Q: The target is a DUF4326 domain-containing protein, or possibly one domain of it: MTKPVRLRLSRRAGFDLQAHSRQVNGLEAVNVARPGVWGNPFIVGKDGDRAYCVDLYKALLAGMIPLGKSVRHGELLAARLRVIAGIDRLRGKNLACWCALDGKPCHAEVLLDIANRPICEEVES
The starting minibinder is: MKEYKKIYDGEEIIIVTKDNIAVMQHDFEIEIDGKKKIVPAVFKFDIKTGKLFMVQNKEKIMKNMSKKEIKKNLKYIRKIFEKFVKEQQ

Here is the predicted structure of the unmutated complex.
Amino acid sequence: MTKPVRLRLSRRAGFDLQAHSRQVNGLEAVNVARPGVWGNPFIVGKDGDRAYCVDLYKALLAGMIPLGKSVRHGELLAARLRVIAGIDRLRGKNLACWCALDGKPCHAEVLLDIANRPICEEVES
Amino acid sequence: MKEYKKIYDGEEIIIVTKDNIAVMQHDFEIEIDGKKKIVPAVFKFDIKTGKLFMVQNKEKIMKNMSKKEIKKNLKYIRKIFEKFVKEQQ
Repeated sequence: MTKPVRLRLSRRAGFDLQAHSRQVNGLEAVNVARPGVWGNPFIVGKDGDRAYCVDLYKALLAGMIPLGKSVRHGELLAARLRVIAGIDRLRGKNLACWCALDGKPCHAEVLLDIANRPICEEVES
Repeated sequence: MKEYKKIYDGEEIIIVTKDNIAVMQHDFEIEIDGKKKIVPAVFKFDIKTGKLFMVQNKEKIMKNMSKKEIKKNLKYIRKIFEKFVKEQQ
């Protein structure tokens, strides 16, 4: 089956994300740029540089960041749960953000990986 | 997408829903290399089918906790989700 990819949004007049996505590989697209459920809660310049903030987002969504006594505990837990609750909507779709297609870290790449993992089996009978 | 803050058995729990899916985090206490660690797991509950899924840290938890204790925790988590669903009716 066609492998979903990361797309770049454009401000050029006439840009149609869905038409662009279908031309690239036939798949539908979802805009995962801020603001919204898919936005990285770690802010470049405040929480670190871009690569570090993307690493934090990856760790957050993988359940690897201890949220314990952080003043941001509730905020970050809610962000984690919102992504997990909605992630199935992203499966099999191209994901679009503003980042250049230059191989540098992008939160959309994190979402792309998680959304297309093998489907989990039920944990009990 | 809706977000709920609930208190069950004296414990504050955040539940997020989207369509027929409810998700929550449950922290497991496991022992790794002689030290006790808190490992968060995230569970999805399908409100229509009643199916339960562990979507975070499943392998780490399954390797470091007895099957009996795991079953006890899963039964508890299912009860939380079922109580939550009844409250929304």

A: All structures and binding changes here are computed predictions, not measurements.

Q: The first mutant changes binder glutamine 25 to glutamate. Gln25, in strand 3, rests on target Leu77 and hydrogen-bonds to Arg80. Does this improve, impair or maintain binding?

A: It likely impairs it. Glu25 keeps Leu77 and forms a salt bridge with Arg80, which looks favourable, so the contacts don't explain the decline. The starting design remains the reference.

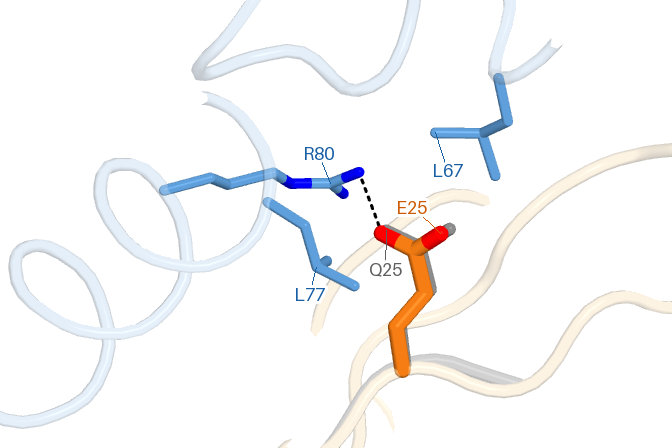
Glutamine 25 to glutamate, with the old side chain gray, the new one orange, and target Leu67, Leu77 and Arg80 blue. The close-ups each come from a single predicted structure, whose polar contacts are dashed; the text follows the consensus of the predictions, so the two can differ.

Q: Binder Ile21, in strand 3, only grazes target Ala85. Does isoleucine 21 to phenylalanine loosen the hold?

A: No, the predicted hold is about the same. Phe21 finds no lasting partner, suggesting a peripheral position, and a few contacts rearrange elsewhere. The substitution is not kept.

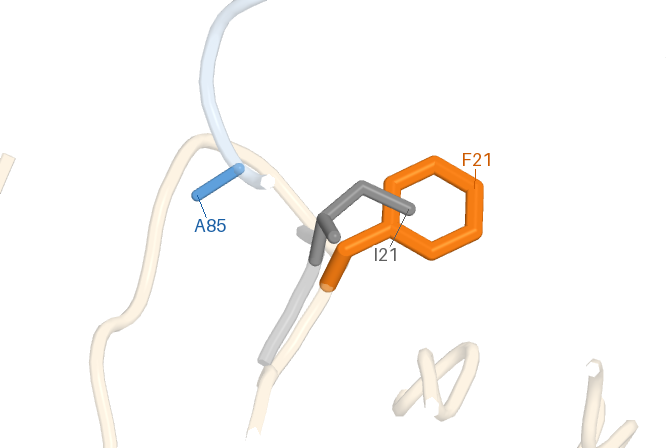
Isoleucine 21 to phenylalanine beside target Ala85.

Q: Binder Lys18, in strand 2, touches target Ala85 and lies near Arg89. Compared with the reference, does lysine 18 to aspartate bind better?

A: Yes, predicted binding improves. Asp18 keeps Ala85 and forms a salt bridge with Arg89. Turning repulsion into attraction probably outweighs the loss of a bridge between binder Arg78 and target Glu124. This mutant becomes the reference.

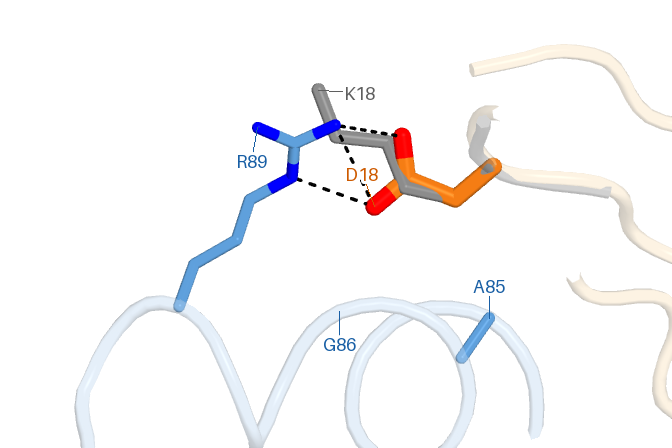
Lysine 18 to aspartate, with target Ala85, Gly86 and Arg89.

Q: What's the verdict on lysine 51 to aspartate with methionine 54 to leucine? In binder strand 5, Lys51 lies against target Glu122, and Met54 brushes Cys120 and Val123.

A: Unfavourable, with weaker predicted binding. Neither new residue holds a contact, and binder Leu52 loses its backbone hydrogen bond to target Val123. The target's acidic tail may repel aspartate, though either substitution could be responsible.

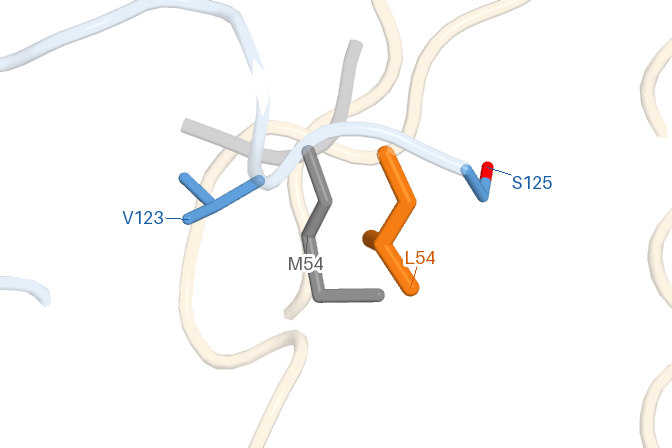
Methionine 54 to leucine, with target Val123 and Ser125.

Q: Binder Gln25 meets target Leu77 and Arg80, while Leu52 grips Val123 by side chain and backbone. What do you expect from glutamine 25 to arginine plus leucine 52 to valine?

A: It likely impairs binding severely. Arg25 keeps Leu77 but brings positive charge close to Arg80. The shorter Val52 retains the backbone bond without the packing. Both effects plausibly contribute.

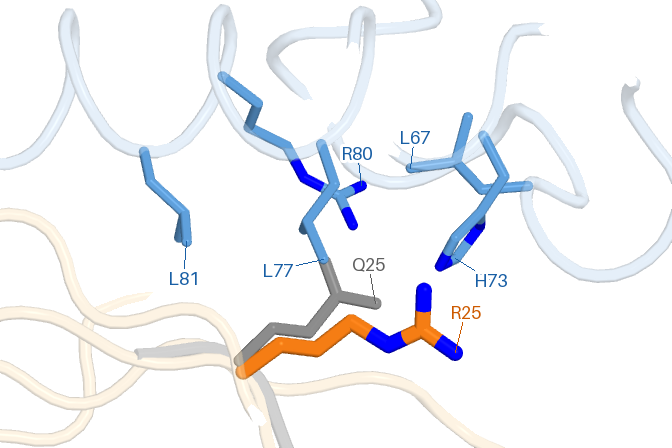
Glutamine 25 to arginine, with target Leu67, His73, Leu77, Arg80 and Leu81.

Q: Binder Glu3, in strand 1, forms a salt bridge with target Arg82. Does glutamate 3 to aspartate reduce the hold?

A: Yes, the modelled hold drops sharply. Asp3 loses the bridge and the binder shifts, with its Ile13 and Ile15 taking over from Ile14 on target Leu77 and Leu81. Aspartate has the same charge but is one carbon shorter, so reach seems to matter.

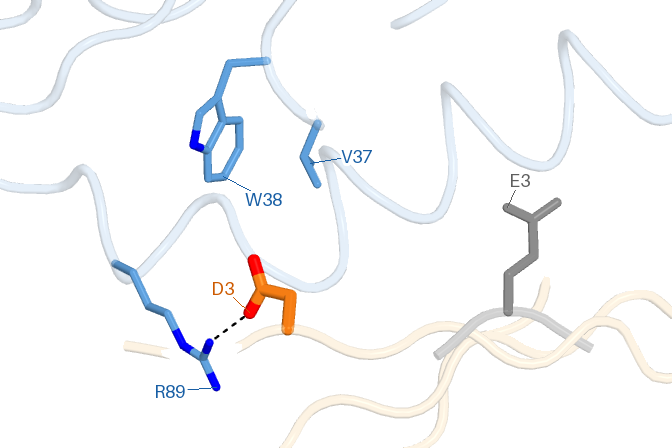
Glutamate 3 to aspartate, with the old binder laid onto the new pose beside target Val37, Trp38 and Arg89.

Q: Binder Met1 sits against target Val37 and Arg82, and Phe53 lies across Cys120, Glu121 and Glu122. Does methionine 1 to lysine with phenylalanine 53 to leucine improve on the reference?

A: No, predicted binding declines steeply. Lys1 loses both partners, Leu53 loses Cys120, and binder Ile14 and Val16 leave target Leu81. Arg82 may repel lysine, and leucine offers less surface than a ring, but their shares can't be separated.

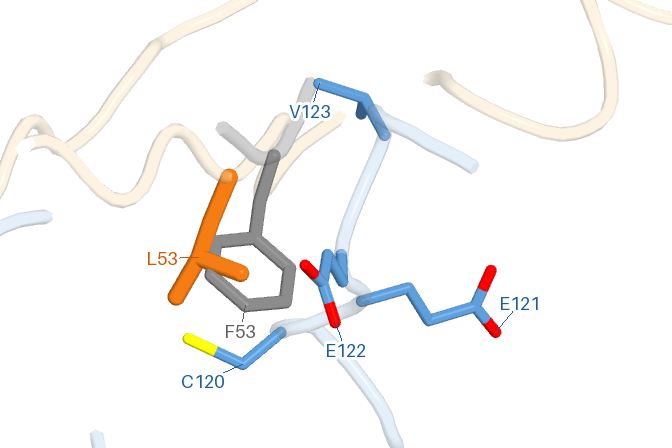
Phenylalanine 53 to leucine, with target Cys120, Glu121, Glu122 and Val123.

Q: And the verdict on proline 40 to leucine with leucine 52 to phenylalanine? Binder Pro40, in strand 4, touches target Gly63, and Leu52 holds Val123.

A: Unfavourable in the prediction. Leu40 keeps Gly63 and adds a backbone hydrogen bond to Arg80, but Phe52 trades Val123, backbone bond included, for Ser125. The bulkier ring may disturb the pairing with the target's tail, although it isn't tested alone.

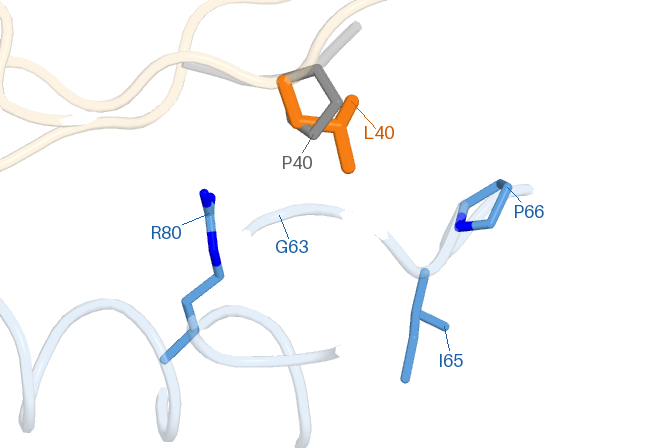
Proline 40 to leucine, with target Gly63, Ile65, Pro66 and Arg80.

Q: Binder Phe53 covers target Cys120 through Glu122, and binder Arg78, in helix 2, now hydrogen-bonds to Ser125. Estimate the effect of phenylalanine 53 to aspartate with arginine 78 to glutamate.

A: It likely impairs binding. Both new residues lose contact, and binder Leu52 lets go of target Val123. Added negative charge probably suits the glutamate-rich tail poorly, and the ring's packing is gone too.

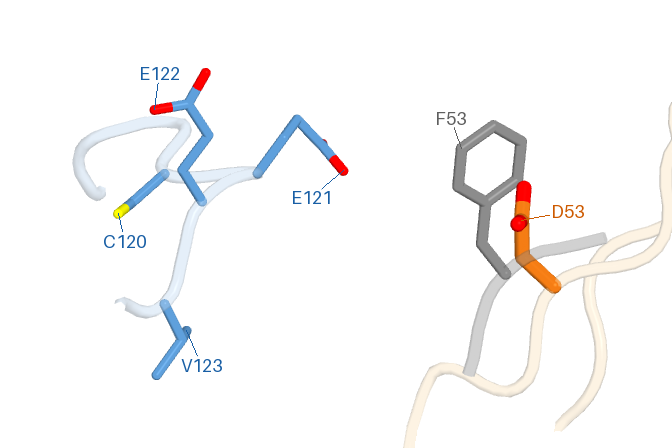
Phenylalanine 53 to aspartate, with target Cys120, Glu121, Glu122 and Val123.

Q: Binder Ile14, in strand 2, nestles against target Leu77 and Leu81. Does isoleucine 14 to leucine weaken the hold?

A: Yes, the computed hold is far weaker. Leu14 touches Leu81 and Arg82 instead, while binder Val16 loses those same partners and Asp18 leaves target Ala85. In this mutant, the different branching seems to come with a displaced strand.

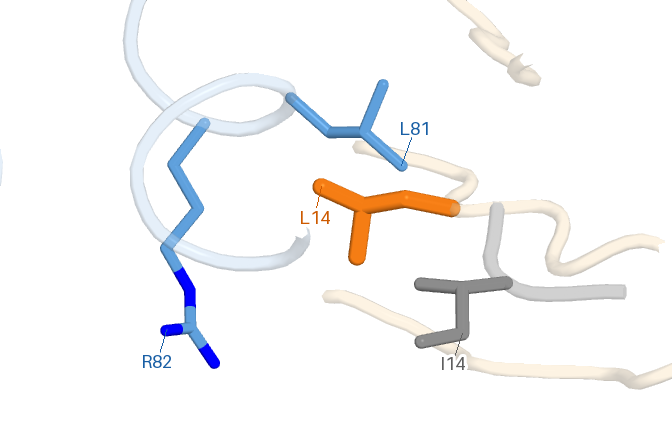
Isoleucine 14 to leucine, with the old binder laid onto the new pose beside target Leu81 and Arg82.

Q: Binder Gln25 contacts target Leu77 and Arg80, and Met54 skims Cys120 and Val123. How does glutamine 25 to glutamate with methionine 54 to isoleucine compare with the reference?

A: Predicted binding improves, and both substitutions are carried forward. Glu25 again bridges to Arg80. Ile54 rests on Val123 and makes a backbone hydrogen bond with Glu121, perhaps because beta-branched residues favour strands. Glu25 alone fared worse earlier, which points toward Ile54, but that reference lacked Asp18, so the credit is uncertain.

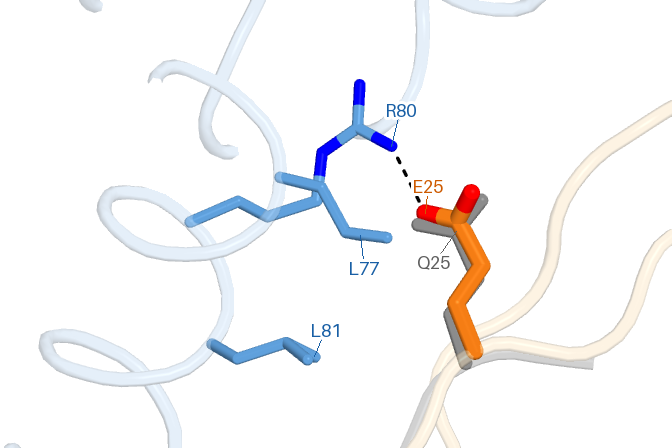
Glutamine 25 to glutamate, with target Leu77, Arg80 and Leu81.

Q: What's the verdict on methionine 24 to leucine? Binder Met24, in strand 3, has only a glancing contact with target Leu81.

A: Neutral, with predicted binding essentially unchanged. Leu24 is just as marginal, which probably explains it. The reference keeps methionine.

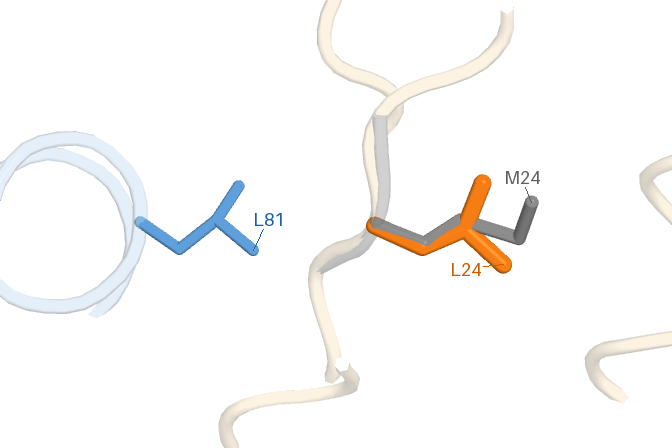
Methionine 24 to leucine beside target Leu81.

Q: Binder Asp18 meets target Ala85 and Arg89, and Val55, in the loop after strand 5, touches Ile84 and Ile119. What do you expect from aspartate 18 to glutamate with valine 55 to methionine?

A: It likely impairs binding. Glu18 keeps both contacts, including the salt bridge, and Met55 swaps Ile119 for Cys120. Both side chains are longer and more flexible, which may carry a cost, but the contacts show no clear cause.

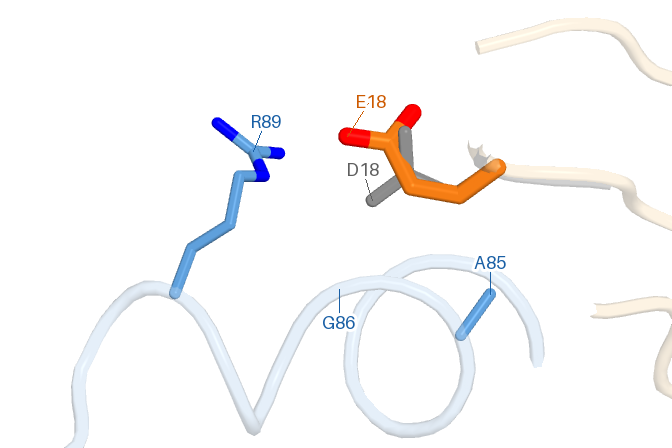
Aspartate 18 to glutamate, with target Ala85, Gly86 and Arg89.

Q: Does valine 55 to methionine with leucine 74 to tyrosine reduce the hold? Binder Val55 touches target Ile84 and Ile119, and Leu74, in helix 2, touches Val123.

A: Yes, the predicted hold is reduced. Met55 keeps its partners and adds Cys120, and Tyr74 stays on Val123, while binder Val42 loses target Arg80. Methionine 55 is common to both of these weaker mutants, so it is a suspect, though never isolated.

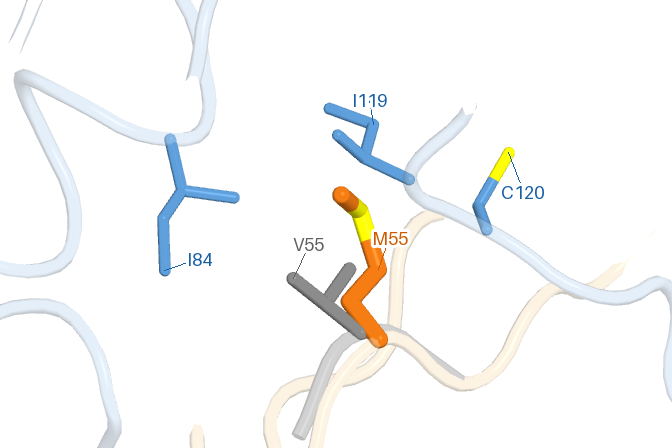
Valine 55 to methionine, with target Ile84, Ile119 and Cys120.

Q: Binder Gln56, in the same loop, hydrogen-bonds to the backbone of target Leu61 and leans on Ala62. Does glutamine 56 to aspartate beat the reference?

A: No, predicted binding falls a long way. Asp56 gains a salt bridge with Arg80 but loses both old contacts, and binder Ile54 and Asn57 lose their bonds to the target's backbone. Glutamine's amide can donate a hydrogen bond to a backbone carbonyl and a carboxylate cannot, which may be the reason.

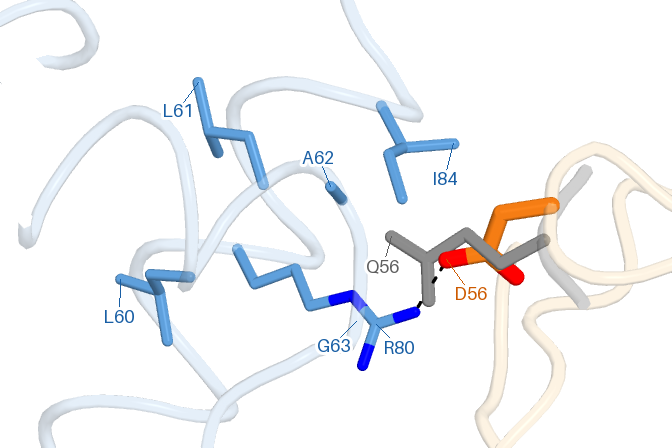
Glutamine 56 to aspartate, with target Leu60 through Gly63, Arg80 and Ile84.

Q: And the verdict on isoleucine 32 to glutamate with glutamine 56 to glutamate? Binder Ile32, in strand 3, has no stable target contact, while Gln56 meets target Leu61 and Ala62.

A: Strongly unfavourable in the prediction. Glu32 stays off the target. Glu56 touches Ala62 and Ile84, bonds to Gly63's backbone and bridges to Arg80, yet the Leu61 bond goes, as does binder Ile54's bond to target Glu121. Glutamate matches glutamine's length, so the amide seems important, although Glu32 could also unsettle the binder's fold.

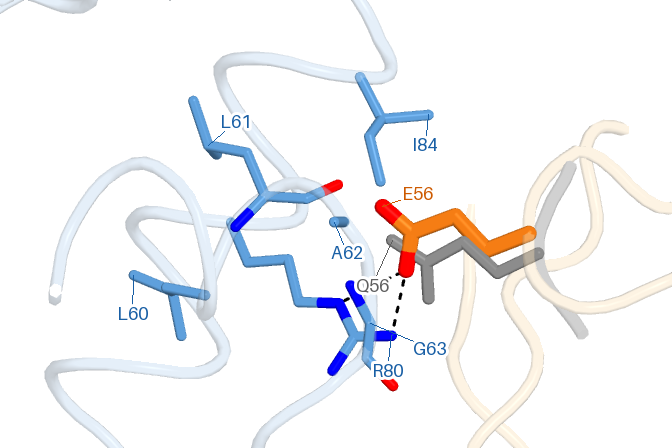
Glutamine 56 to glutamate, with target Leu60 through Gly63, Arg80 and Ile84.

Q: Binder Ile14 lies on target Leu77 and Leu81, and Ile70, in helix 2, sits off the interface. Estimate the effect of isoleucine 14 to leucine with isoleucine 70 to phenylalanine.

A: It likely improves binding, and both are kept. This time Leu14 holds Leu77 and Leu81 and adds Ala78, while Phe70 stays clear of the target. Leu14 alone fared far worse, so its fit seems to depend on context. Phe70, or the Glu25 and Ile54 adopted since, may help seat the strand.

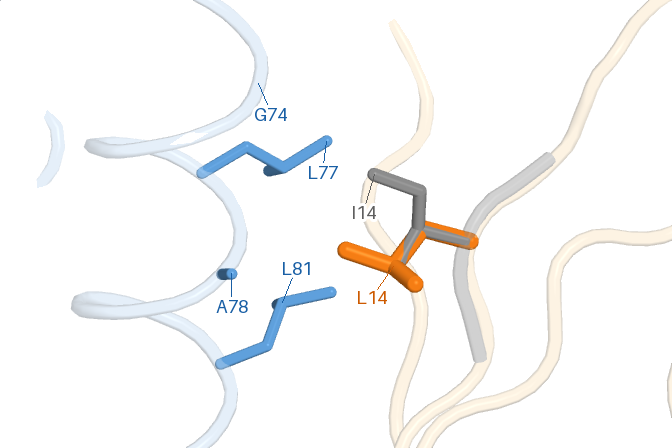
Isoleucine 14 to leucine, with target Gly74, Leu77, Ala78 and Leu81.

Q: Which design is best overall?

A: That last mutant, carrying Leu14, Asp18, Glu25, Ile54 and Phe70. It is predicted to bind far better than the start, with a confidently modelled interface.

Its sequence is: MKEYKKIYDGEEILIVTDDNIAVMEHDFEIEIDGKKKIVPAVFKFDIKTGKLFIVQNKEKIMKNMSKKEFKKNLKYIRKIFEKFVKEQQ

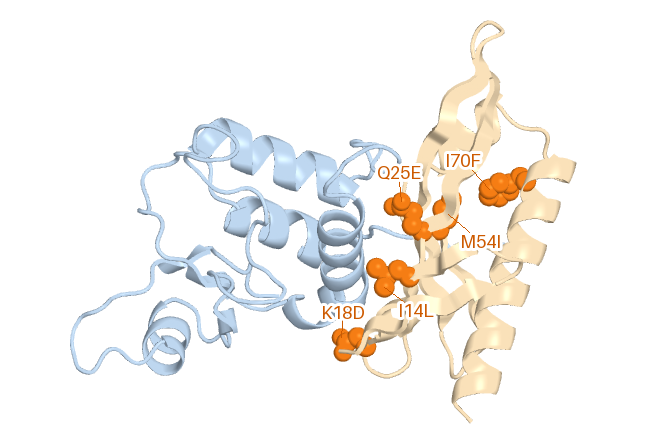
The final complex, with the target pale blue, the binder pale orange and the substituted side chains as orange spheres.

Q: What does this target want from a binder?

A: The predictions favour aliphatic side chains at binder positions 14, 16, 23 and 42 over the target's helical patch of Leu77, Leu81, Ile84 and Ala85. Complementary charges surround it: binder Glu3 for target Arg82, Asp18 for Arg89, Lys44 for Asp88 and, less certainly, Glu25 for Arg80. Binder Met1 covers target Val37.

Along the target's tail, they favour backbone pairing through binder Leu52 and Ile54, a ring at 53, and Leu74 against target Val123. The binder's adjoining loop does best with a compact valine at 55 and neutral amides at 56 and 57 facing the target's backbone.

The predictions argue against shortening Glu3 or putting an acid at 56 and, from paired substitutions only, against positive charge at 1 or 25, acids facing the tail, resizing Leu52 and methionine at 55. A new salt bridge does not ensure better predicted binding, and a substitution's effect can depend on the rest of the binder.